Editing a minibinder against a putative 3-methyladenine DNA glycosylase

Our target was a putative 3-methyladenine DNA glycosylase from Veillonellaceae, and its partner was a minibinder of 92 residues.

The target had this sequence: MKWSREDYTGSAVETAKHLIGAVLVHETKEGITAGRITECEAYGGFYRGKPDDGAHSYKGLTPRTQAIFGEGGHIYVYMIYGMYWCMNVVCGHEGDGYAVLLRALEPLEGKELMEKRRGKARGRLLTAGPGRLTMAMGIDKSFYGADLVHGSVYIEDGKEKVRVERSKRINIDYARYGKNFPWRFMMKGSLWISK

The binder started from this one: MTEEEILEALKEVFDVHEDKGIQVQYQLEYEGFSEELTYVATLAFLGLLVGNGDLYEFYKKELEKIAPEEEVSKALEKIIEMAEKYLAEEKQ

A model of the two together, with the target as the first chain:
Amino acid sequence: MKWSREDYTGSAVETAKHLIGAVLVHETKEGITAGRITECEAYGGFYRGKPDDGAHSYKGLTPRTQAIFGEGGHIYVYMIYGMYWCMNVVCGHEGDGYAVLLRALEPLEGKELMEKRRGKARGRLLTAGPGRLTMAMGIDKSFYGADLVHGSVYIEDGKEKVRVERSKRINIDYARYGKNFPWRFMMKGSLWISK
Amino acid sequence: MTEEEILEALKEVFDVHEDKGIQVQYQLEYEGFSEELTYVATLAFLGLLVGNGDLYEFYKKELEKIAPEEEVSKALEKIIEMAEKYLAEEKQ
Repeated sequence: MKWSREDYTGSAVETAKHLIGAVLVHETKEGITAGRITECEAYGGFYRGKPDDGAHSYKGLTPRTQAIFGEGGHIYVYMIYGMYWCMNVVCGHEGDGYAVLLRALEPLEGKELMEKRRGKARGRLLTAGPGRLTMAMGIDKSFYGADLVHGSVYIEDGKEKVRVERSKRINIDYARYGKNFPWRFMMKGSLWISK
Repeated sequence: MTEEEILEALKEVFDVHEDKGIQVQYQLEYEGFSEELTYVATLAFLGLLVGNGDLYEFYKKELEKIAPEEEVSKALEKIIEMAEKYLAEEKQ
């Protein structure tokens, strides 16, 4: 079942939990690539009364963060060290500043196309990492602000029941409060985890 | 370093140290460094992390072309600190 607008209206934490086991799909003329979401991280909002100072939205509205403050069900991408892209699913309502960073996928469809895009990377290195998965899926800056409900990139329900594990988020040790939030979510038992 | 050598080194670093590069980029952004300086400093950091002195020196020189000496020094101090932290953690 393809996700509708209503599936994106919850908090970052609620959306992140529901994304585990869901399927990211990208339809292109080269073919379809699809992967099961095995790892993601919630950003934005509050945990036990403390603001998420690890979120890009924490410092407010900027040209870069504009999409995060928009309607849920849209893509926020940003560049990492001048070369690669991280994909976030914007959630909540306009003004909320909630997003979920996708960190890993398990390939389900279009593995040959993913391999073509990833060069020599195989196995877990194909899609288990935030920049790895976007490259495999063909997602770049042209998808900034793209609509997940009405676009060529979208999310579907998974067919399998999954168990979700959680931990602290990765790479935000600089954040005073947010470094300790248990807002990293993983599919229990999956080998397709970035770390 | 040749352009080809640089690209090959970066590919290897990306495939192994994606998250550490992302963490340094986030740290520099959090401290208010410009986007261009942040990207170049992160690439210099990755050279430090993998022990590739030529890669580090290449991107250090690129930093010196795009920012004042004081800002470059602050960025270099931060990336050296973080590289030393990560290398110490790997020995455990």

The site spanned loops, strands and helices of the target. It included a largely aromatic and hydrophobic stretch from Tyr78 to Tyr84, a loop from Ile170 to Tyr174, and the positively charged Arg64, Arg103, Arg118 and Arg132. The binder met it with its first two helices.

Each variant was made from the best design so far, which I'll call the incumbent, and compared with it. All the structures and binding effects came from computation, and none was measured.

We began with Glu29Gln, in the binder's first helix, and binding to the target probably deteriorated. Glu29 had formed a salt bridge with the target's Arg64. Glutamine kept roughly the shape but removed the charge, which suggested that the charge mattered, although the variant could not be placed reliably on the target.

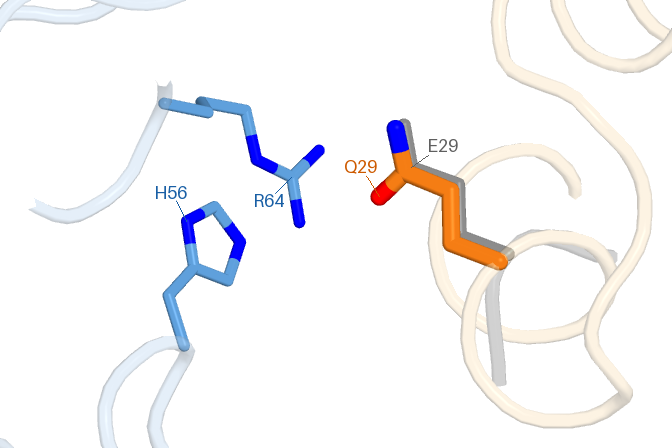
Glu29Gln is shown near the target's His56 and Arg64, with the old side chain in gray, the new one in orange and target residues in blue. In every panel, a dashed line is a polar contact in that particular model; the text counts only contacts that most of the models share.

The Glu18Tyr variant's affinity was estimated to be lower than the incumbent's. From the first helix, Glu18 had rested against target residues Gly129 to Gly131, hydrogen bonded to the backbone of Gly131 and Arg132, and paired with the charge of Arg132. No dependable pose emerged for the tyrosine, but a bulky, neutral ring was presumably a poor substitute for a carboxylate there.

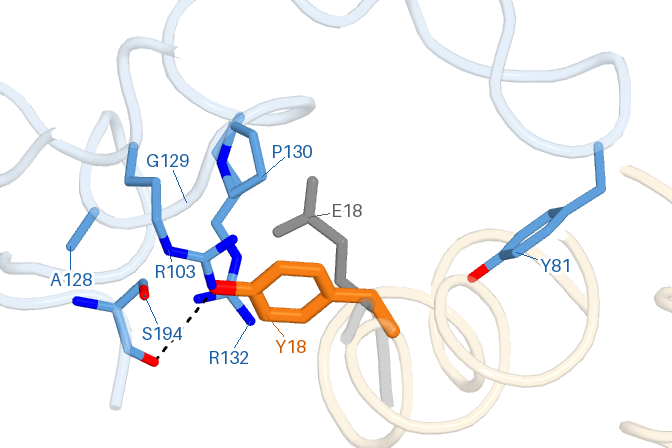
Glu18Tyr is shown with target residues including Gly129, Pro130 and Arg132.

Gly21Leu, on the same helix, was expected to bind less tightly than the incumbent. The glycine had only grazed the target's Tyr81, and the leucine's position was uncertain, so the contacts did not explain the result. There may simply have been too little room for a larger side chain.

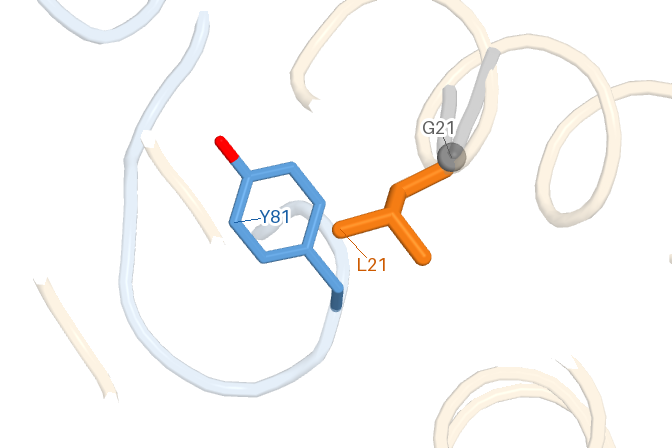
Gly21Leu is shown beside the target's Tyr81.

For Ile22Arg, the computed result was a large loss of binding relative to the incumbent. Ile22, also in the first helix, had nestled against the target's Ile80 and Asn171. The variant gave no trustworthy structure, but putting a long, charged side chain in place of a compact hydrophobic one plausibly spoiled that fit.

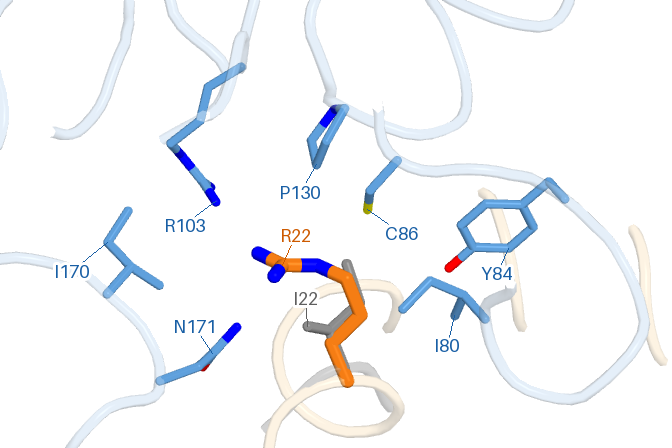
Ile22Arg is shown among target residues including Ile80, Arg103 and Asn171.

One residue along, at Gln23Thr, the predicted change in binding was essentially none. Gln23 had leaned on the target's Asn171 and hydrogen bonded to Asp173. Threonine kept the Asn171 contact and moved its hydrogen bond to that residue. Elsewhere, the binder's Asp19 gained contact with the target's Lys195, while the binder's Tyr26 lost contact with the target's Ile172. It looked like an even trade, and the starting design remained the incumbent.

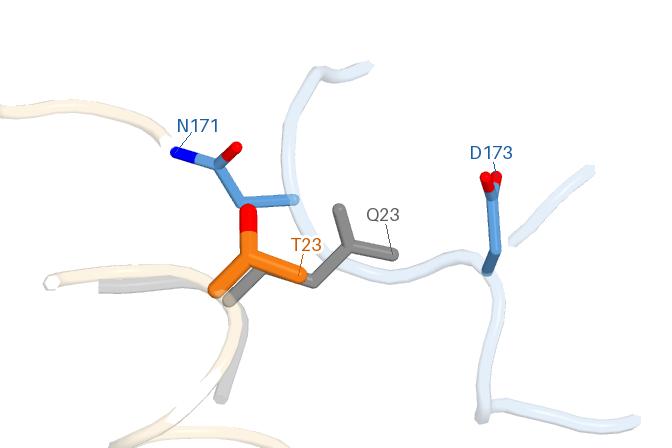
Gln23Thr is shown with the target's Asn171 and Asp173.

With Tyr39Glu, in the binder's second helix, binding probably weakened. The tyrosine had lain against the target's Met79, Tyr81 and Gly82. Where the glutamate would sit was unresolved, but a smaller, charged group seemed ill suited to replacing a broad ring on that surface.

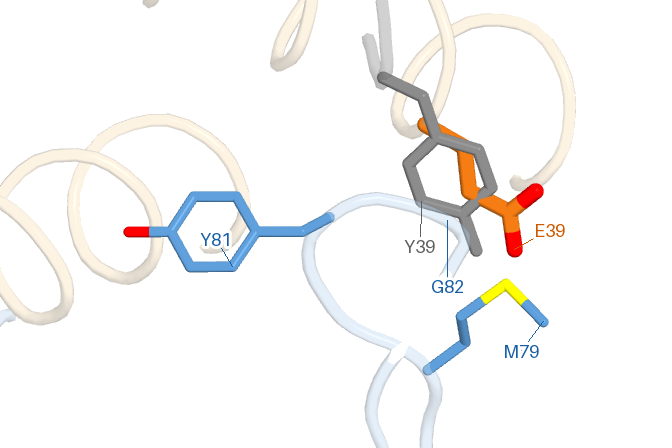
Tyr39Glu is shown with the target's Met79, Tyr81 and Gly82.

Back in the first helix, the affinity of Tyr26Ile was estimated to be far below the incumbent's. Tyr26 had hydrogen bonded to the target's Tyr78 and packed against that residue, Asn171, Ile172 and Tyr174. The variant had no reliable pose. Isoleucine's shorter reach and lack of a polar tip offered a likely explanation for the loss.

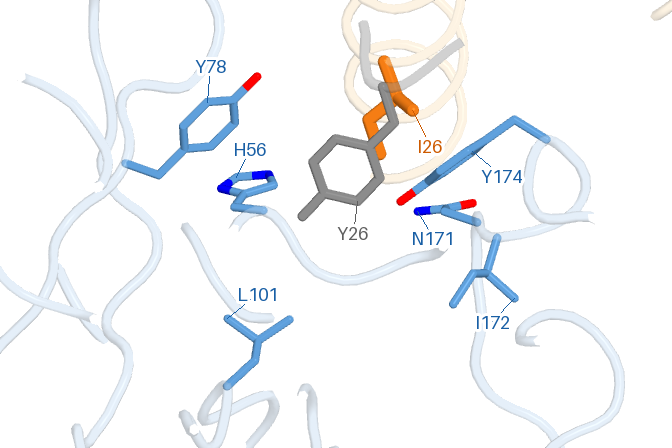
Tyr26Ile is shown with target residues including Tyr78, Asn171, Ile172 and Tyr174.

Glu18Lys was expected to bind far less tightly than the incumbent. It removed the carboxylate that had engaged the target's Gly131 and Arg132, and its own placement was uncertain. Since neutral tyrosine had done poorly here and positive lysine worse still, I would infer that this patch preferred a negatively charged hydrogen bond acceptor.

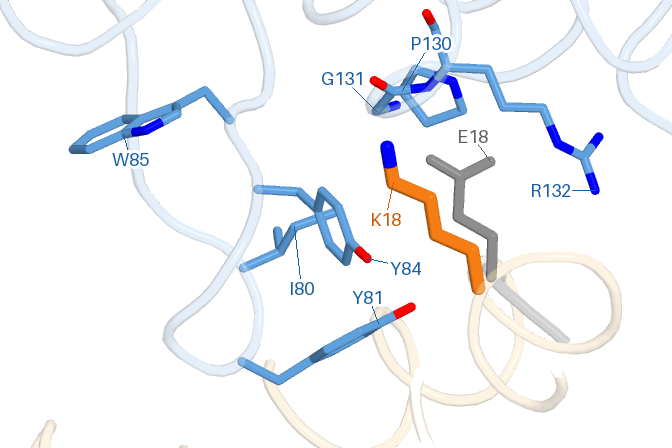
Glu18Lys is laid onto the earlier design's pose, near the target's Pro130, Gly131 and Arg132.

When we examined Gln25His, the prediction was a large loss of binding. From the first helix, Gln25 had hydrogen bonded to the backbone of the target's Met79 and Tyr81 while touching Ile80. The histidine could not be positioned with confidence, but its rigid ring perhaps failed to reproduce the geometry of the flexible amide.

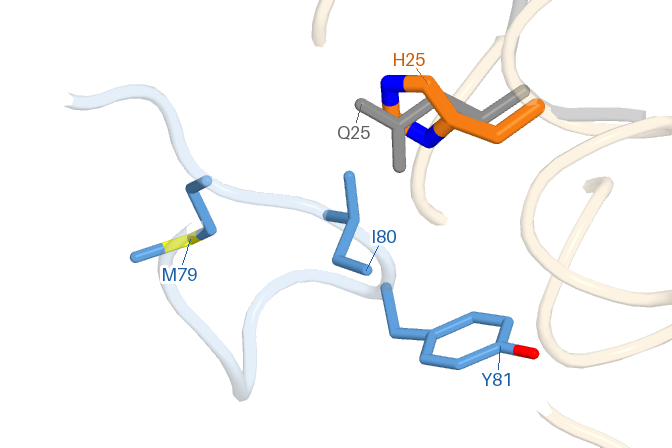
Gln25His is shown with the target's Met79, Ile80 and Tyr81.

For Phe14Glu, earlier in that helix, the computed change in binding was a large decrease. The phenyl ring had sat against the target's Tyr81, Tyr84, Gly131 and Arg132. There was no convincing pose for the variant, but a negative charge apparently could not make up for the lost aromatic packing, even with an arginine nearby. The starting design was still the incumbent.

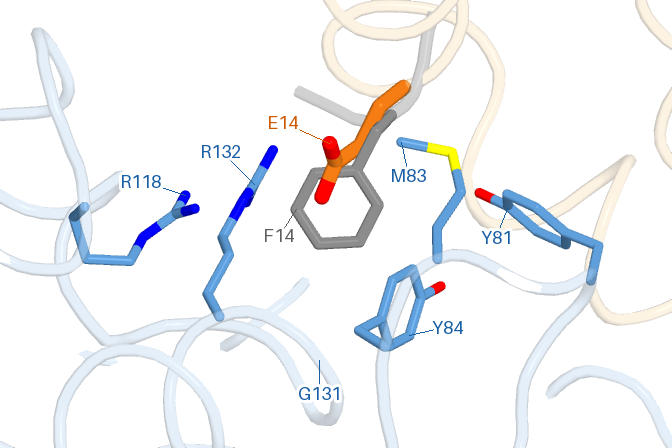
Phe14Glu is shown with target residues including Tyr81, Tyr84, Gly131 and Arg132.

With Tyr26Arg, binding probably improved. Like the tyrosine, arginine hydrogen bonded to the target's Tyr78 and lay against Asn171 and Tyr174. It gave up packing with Tyr78 and Ile172, but added hydrogen bonds to the target's Tyr43 and to the backbone of Ile170 and Asn171. Nearby, the binder's Gln23 switched its hydrogen bond from the target's Asp173 to the backbone of Ile172. Set beside the isoleucine result, this suggested that position 26 rewarded a long side chain ending in hydrogen bond donors. This variant became the incumbent.

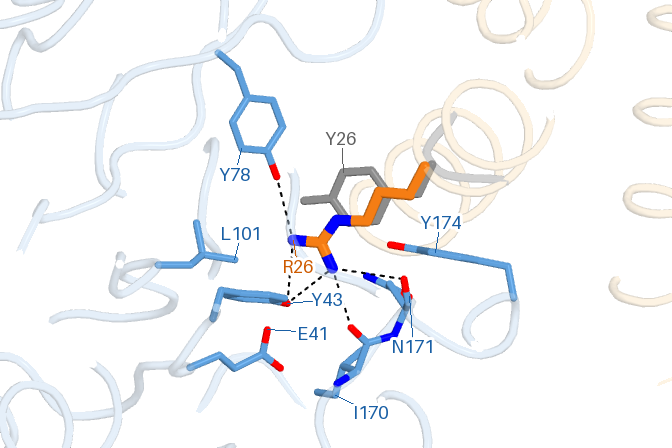
Tyr26Arg is shown with target residues including Tyr43, Tyr78, Ile170, Asn171 and Tyr174.

The affinity of Gln23Arg + Leu43Arg was estimated to be higher than that of the new incumbent. Arg23 kept the contact with the target's Asn171 and exchanged the hydrogen bond to Ile172 for a salt bridge with Asp173 and packing against Tyr174. In the second helix, Arg43 lay against the target's Tyr81 as leucine had, and added hydrogen bonds to the backbone of Tyr81 and Gly82. Either edit could have helped, but neither was tried alone, so the credit could not be divided. Both were carried forward.

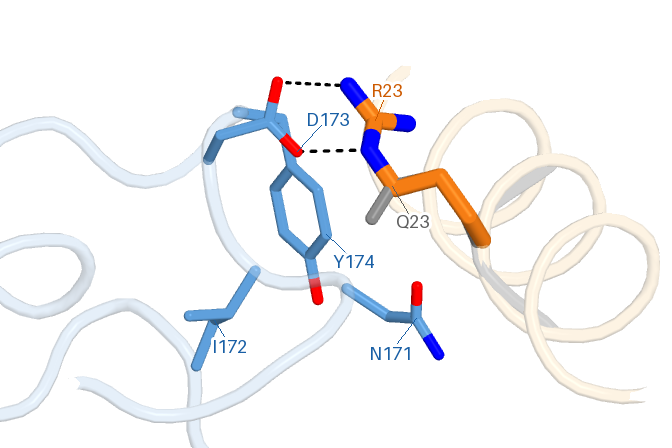
Gln23Arg is shown with the target's Asn171, Ile172, Asp173 and Tyr174.

Asp15Glu, in the first helix, was expected to bind more tightly than the incumbent. Both acids formed a salt bridge with the target's Arg118 and a hydrogen bond from their own backbone to Arg132. The only contact to change was that the binder's Glu18 stopped packing against the target's Gly131, so the contacts did not explain the gain. The longer side chain may have reached Arg118 more comfortably. This edit joined the incumbent.

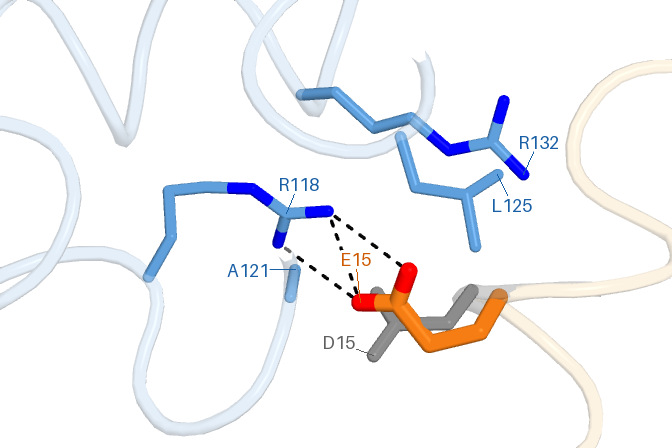
Asp15Glu is shown with the target's Arg118, Ala121, Leu125 and Arg132.

For Glu29Lys, the modelled result was a loss of binding relative to the incumbent. Glu29 had held its salt bridge to the target's Arg64 and, through its backbone, a hydrogen bond to the target's Lys59. Lysine lost both and brought a positive charge close to Arg64. New contacts from the binder's Glu18 and Ile22, to the target's Tyr81 and Asn171 respectively, evidently did not compensate. As with glutamine, the result pointed to the value of a negative charge here, and Glu29 stayed.

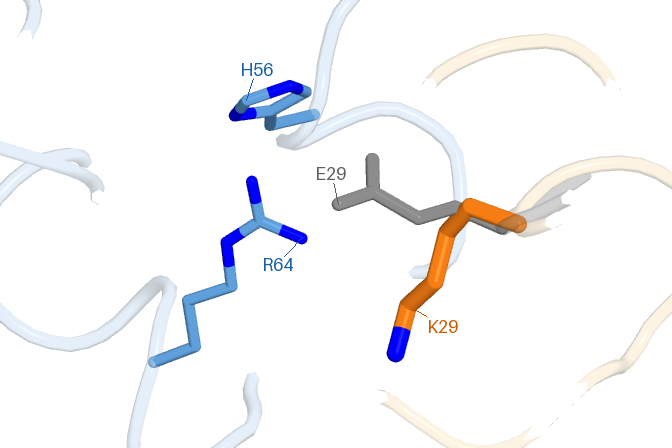
Glu29Lys is shown with the target's His56 and Arg64.

For Glu15Ile, the predicted change in binding was a steep decrease. Isoleucine kept the backbone hydrogen bond to the target's Arg132 and touched Leu125, but the salt bridge to Arg118 was gone. The binder's Phe14 also traded contact with the target's Arg132 for Ile80. A hydrophobic contact seemed a poor replacement for the charge pair that both acids had made, and the edit was dropped.

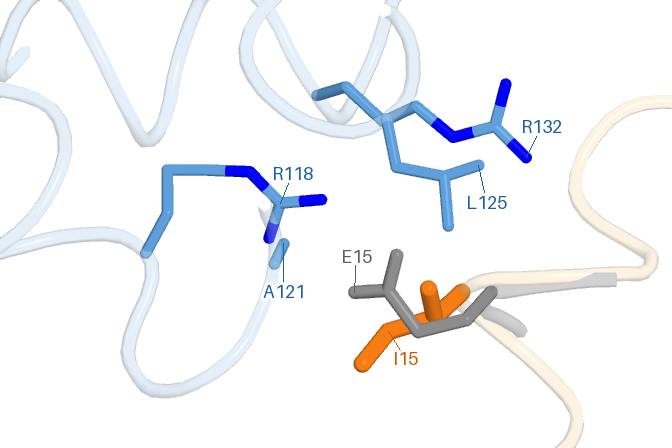
Glu15Ile is shown with the target's Arg118, Ala121, Leu125 and Arg132.

The best design overall therefore carried Asp15Glu + Gln23Arg + Tyr26Arg + Leu43Arg. It was predicted to bind far better than the starting design, and its interface was modelled with confidence.

This was its sequence: MTEEEILEALKEVFEVHEDKGIRVQRQLEYEGFSEELTYVATRAFLGLLVGNGDLYEFYKKELEKIAPEEEVSKALEKIIEMAEKYLAEEKQ

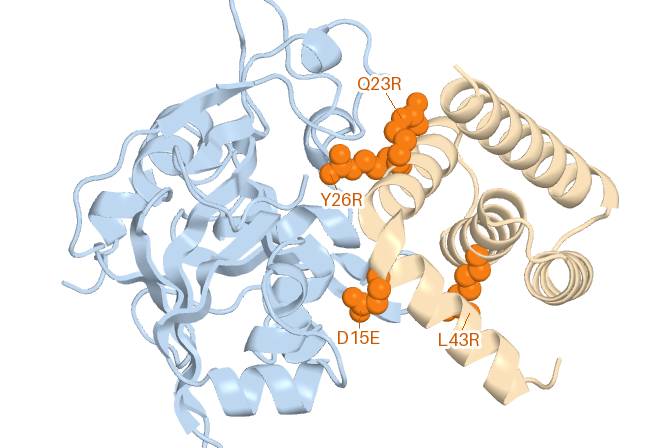
The whole final complex is shown with the target in pale blue, the binder in pale orange and the side chains that differ from the start as orange spheres.

So what did this target want from a binder? Along the binder's first helix, the predictions favored acids facing the target's arginines and backbone: glutamate at 15 for Arg118, at 18 for the region around Gly131, and at 29 for Arg64. They also favored an aromatic ring at 14, glycine at 21, a compact hydrophobic residue at 22 and a glutamine amide at 25. At 26, arginine did best of those tried, reaching the target's Tyr43, Tyr78 and the backbone around Asn171.

On the binder's second helix, they favored tyrosine at 39 against the target's Tyr81, and arginine at 43 when introduced together with arginine at 23. They argued against neutralizing or reversing those acids, putting charge into the packing positions 14, 22 and 39, adding bulk at 21, or giving up the reach and hydrogen bonding of positions 25 and 26.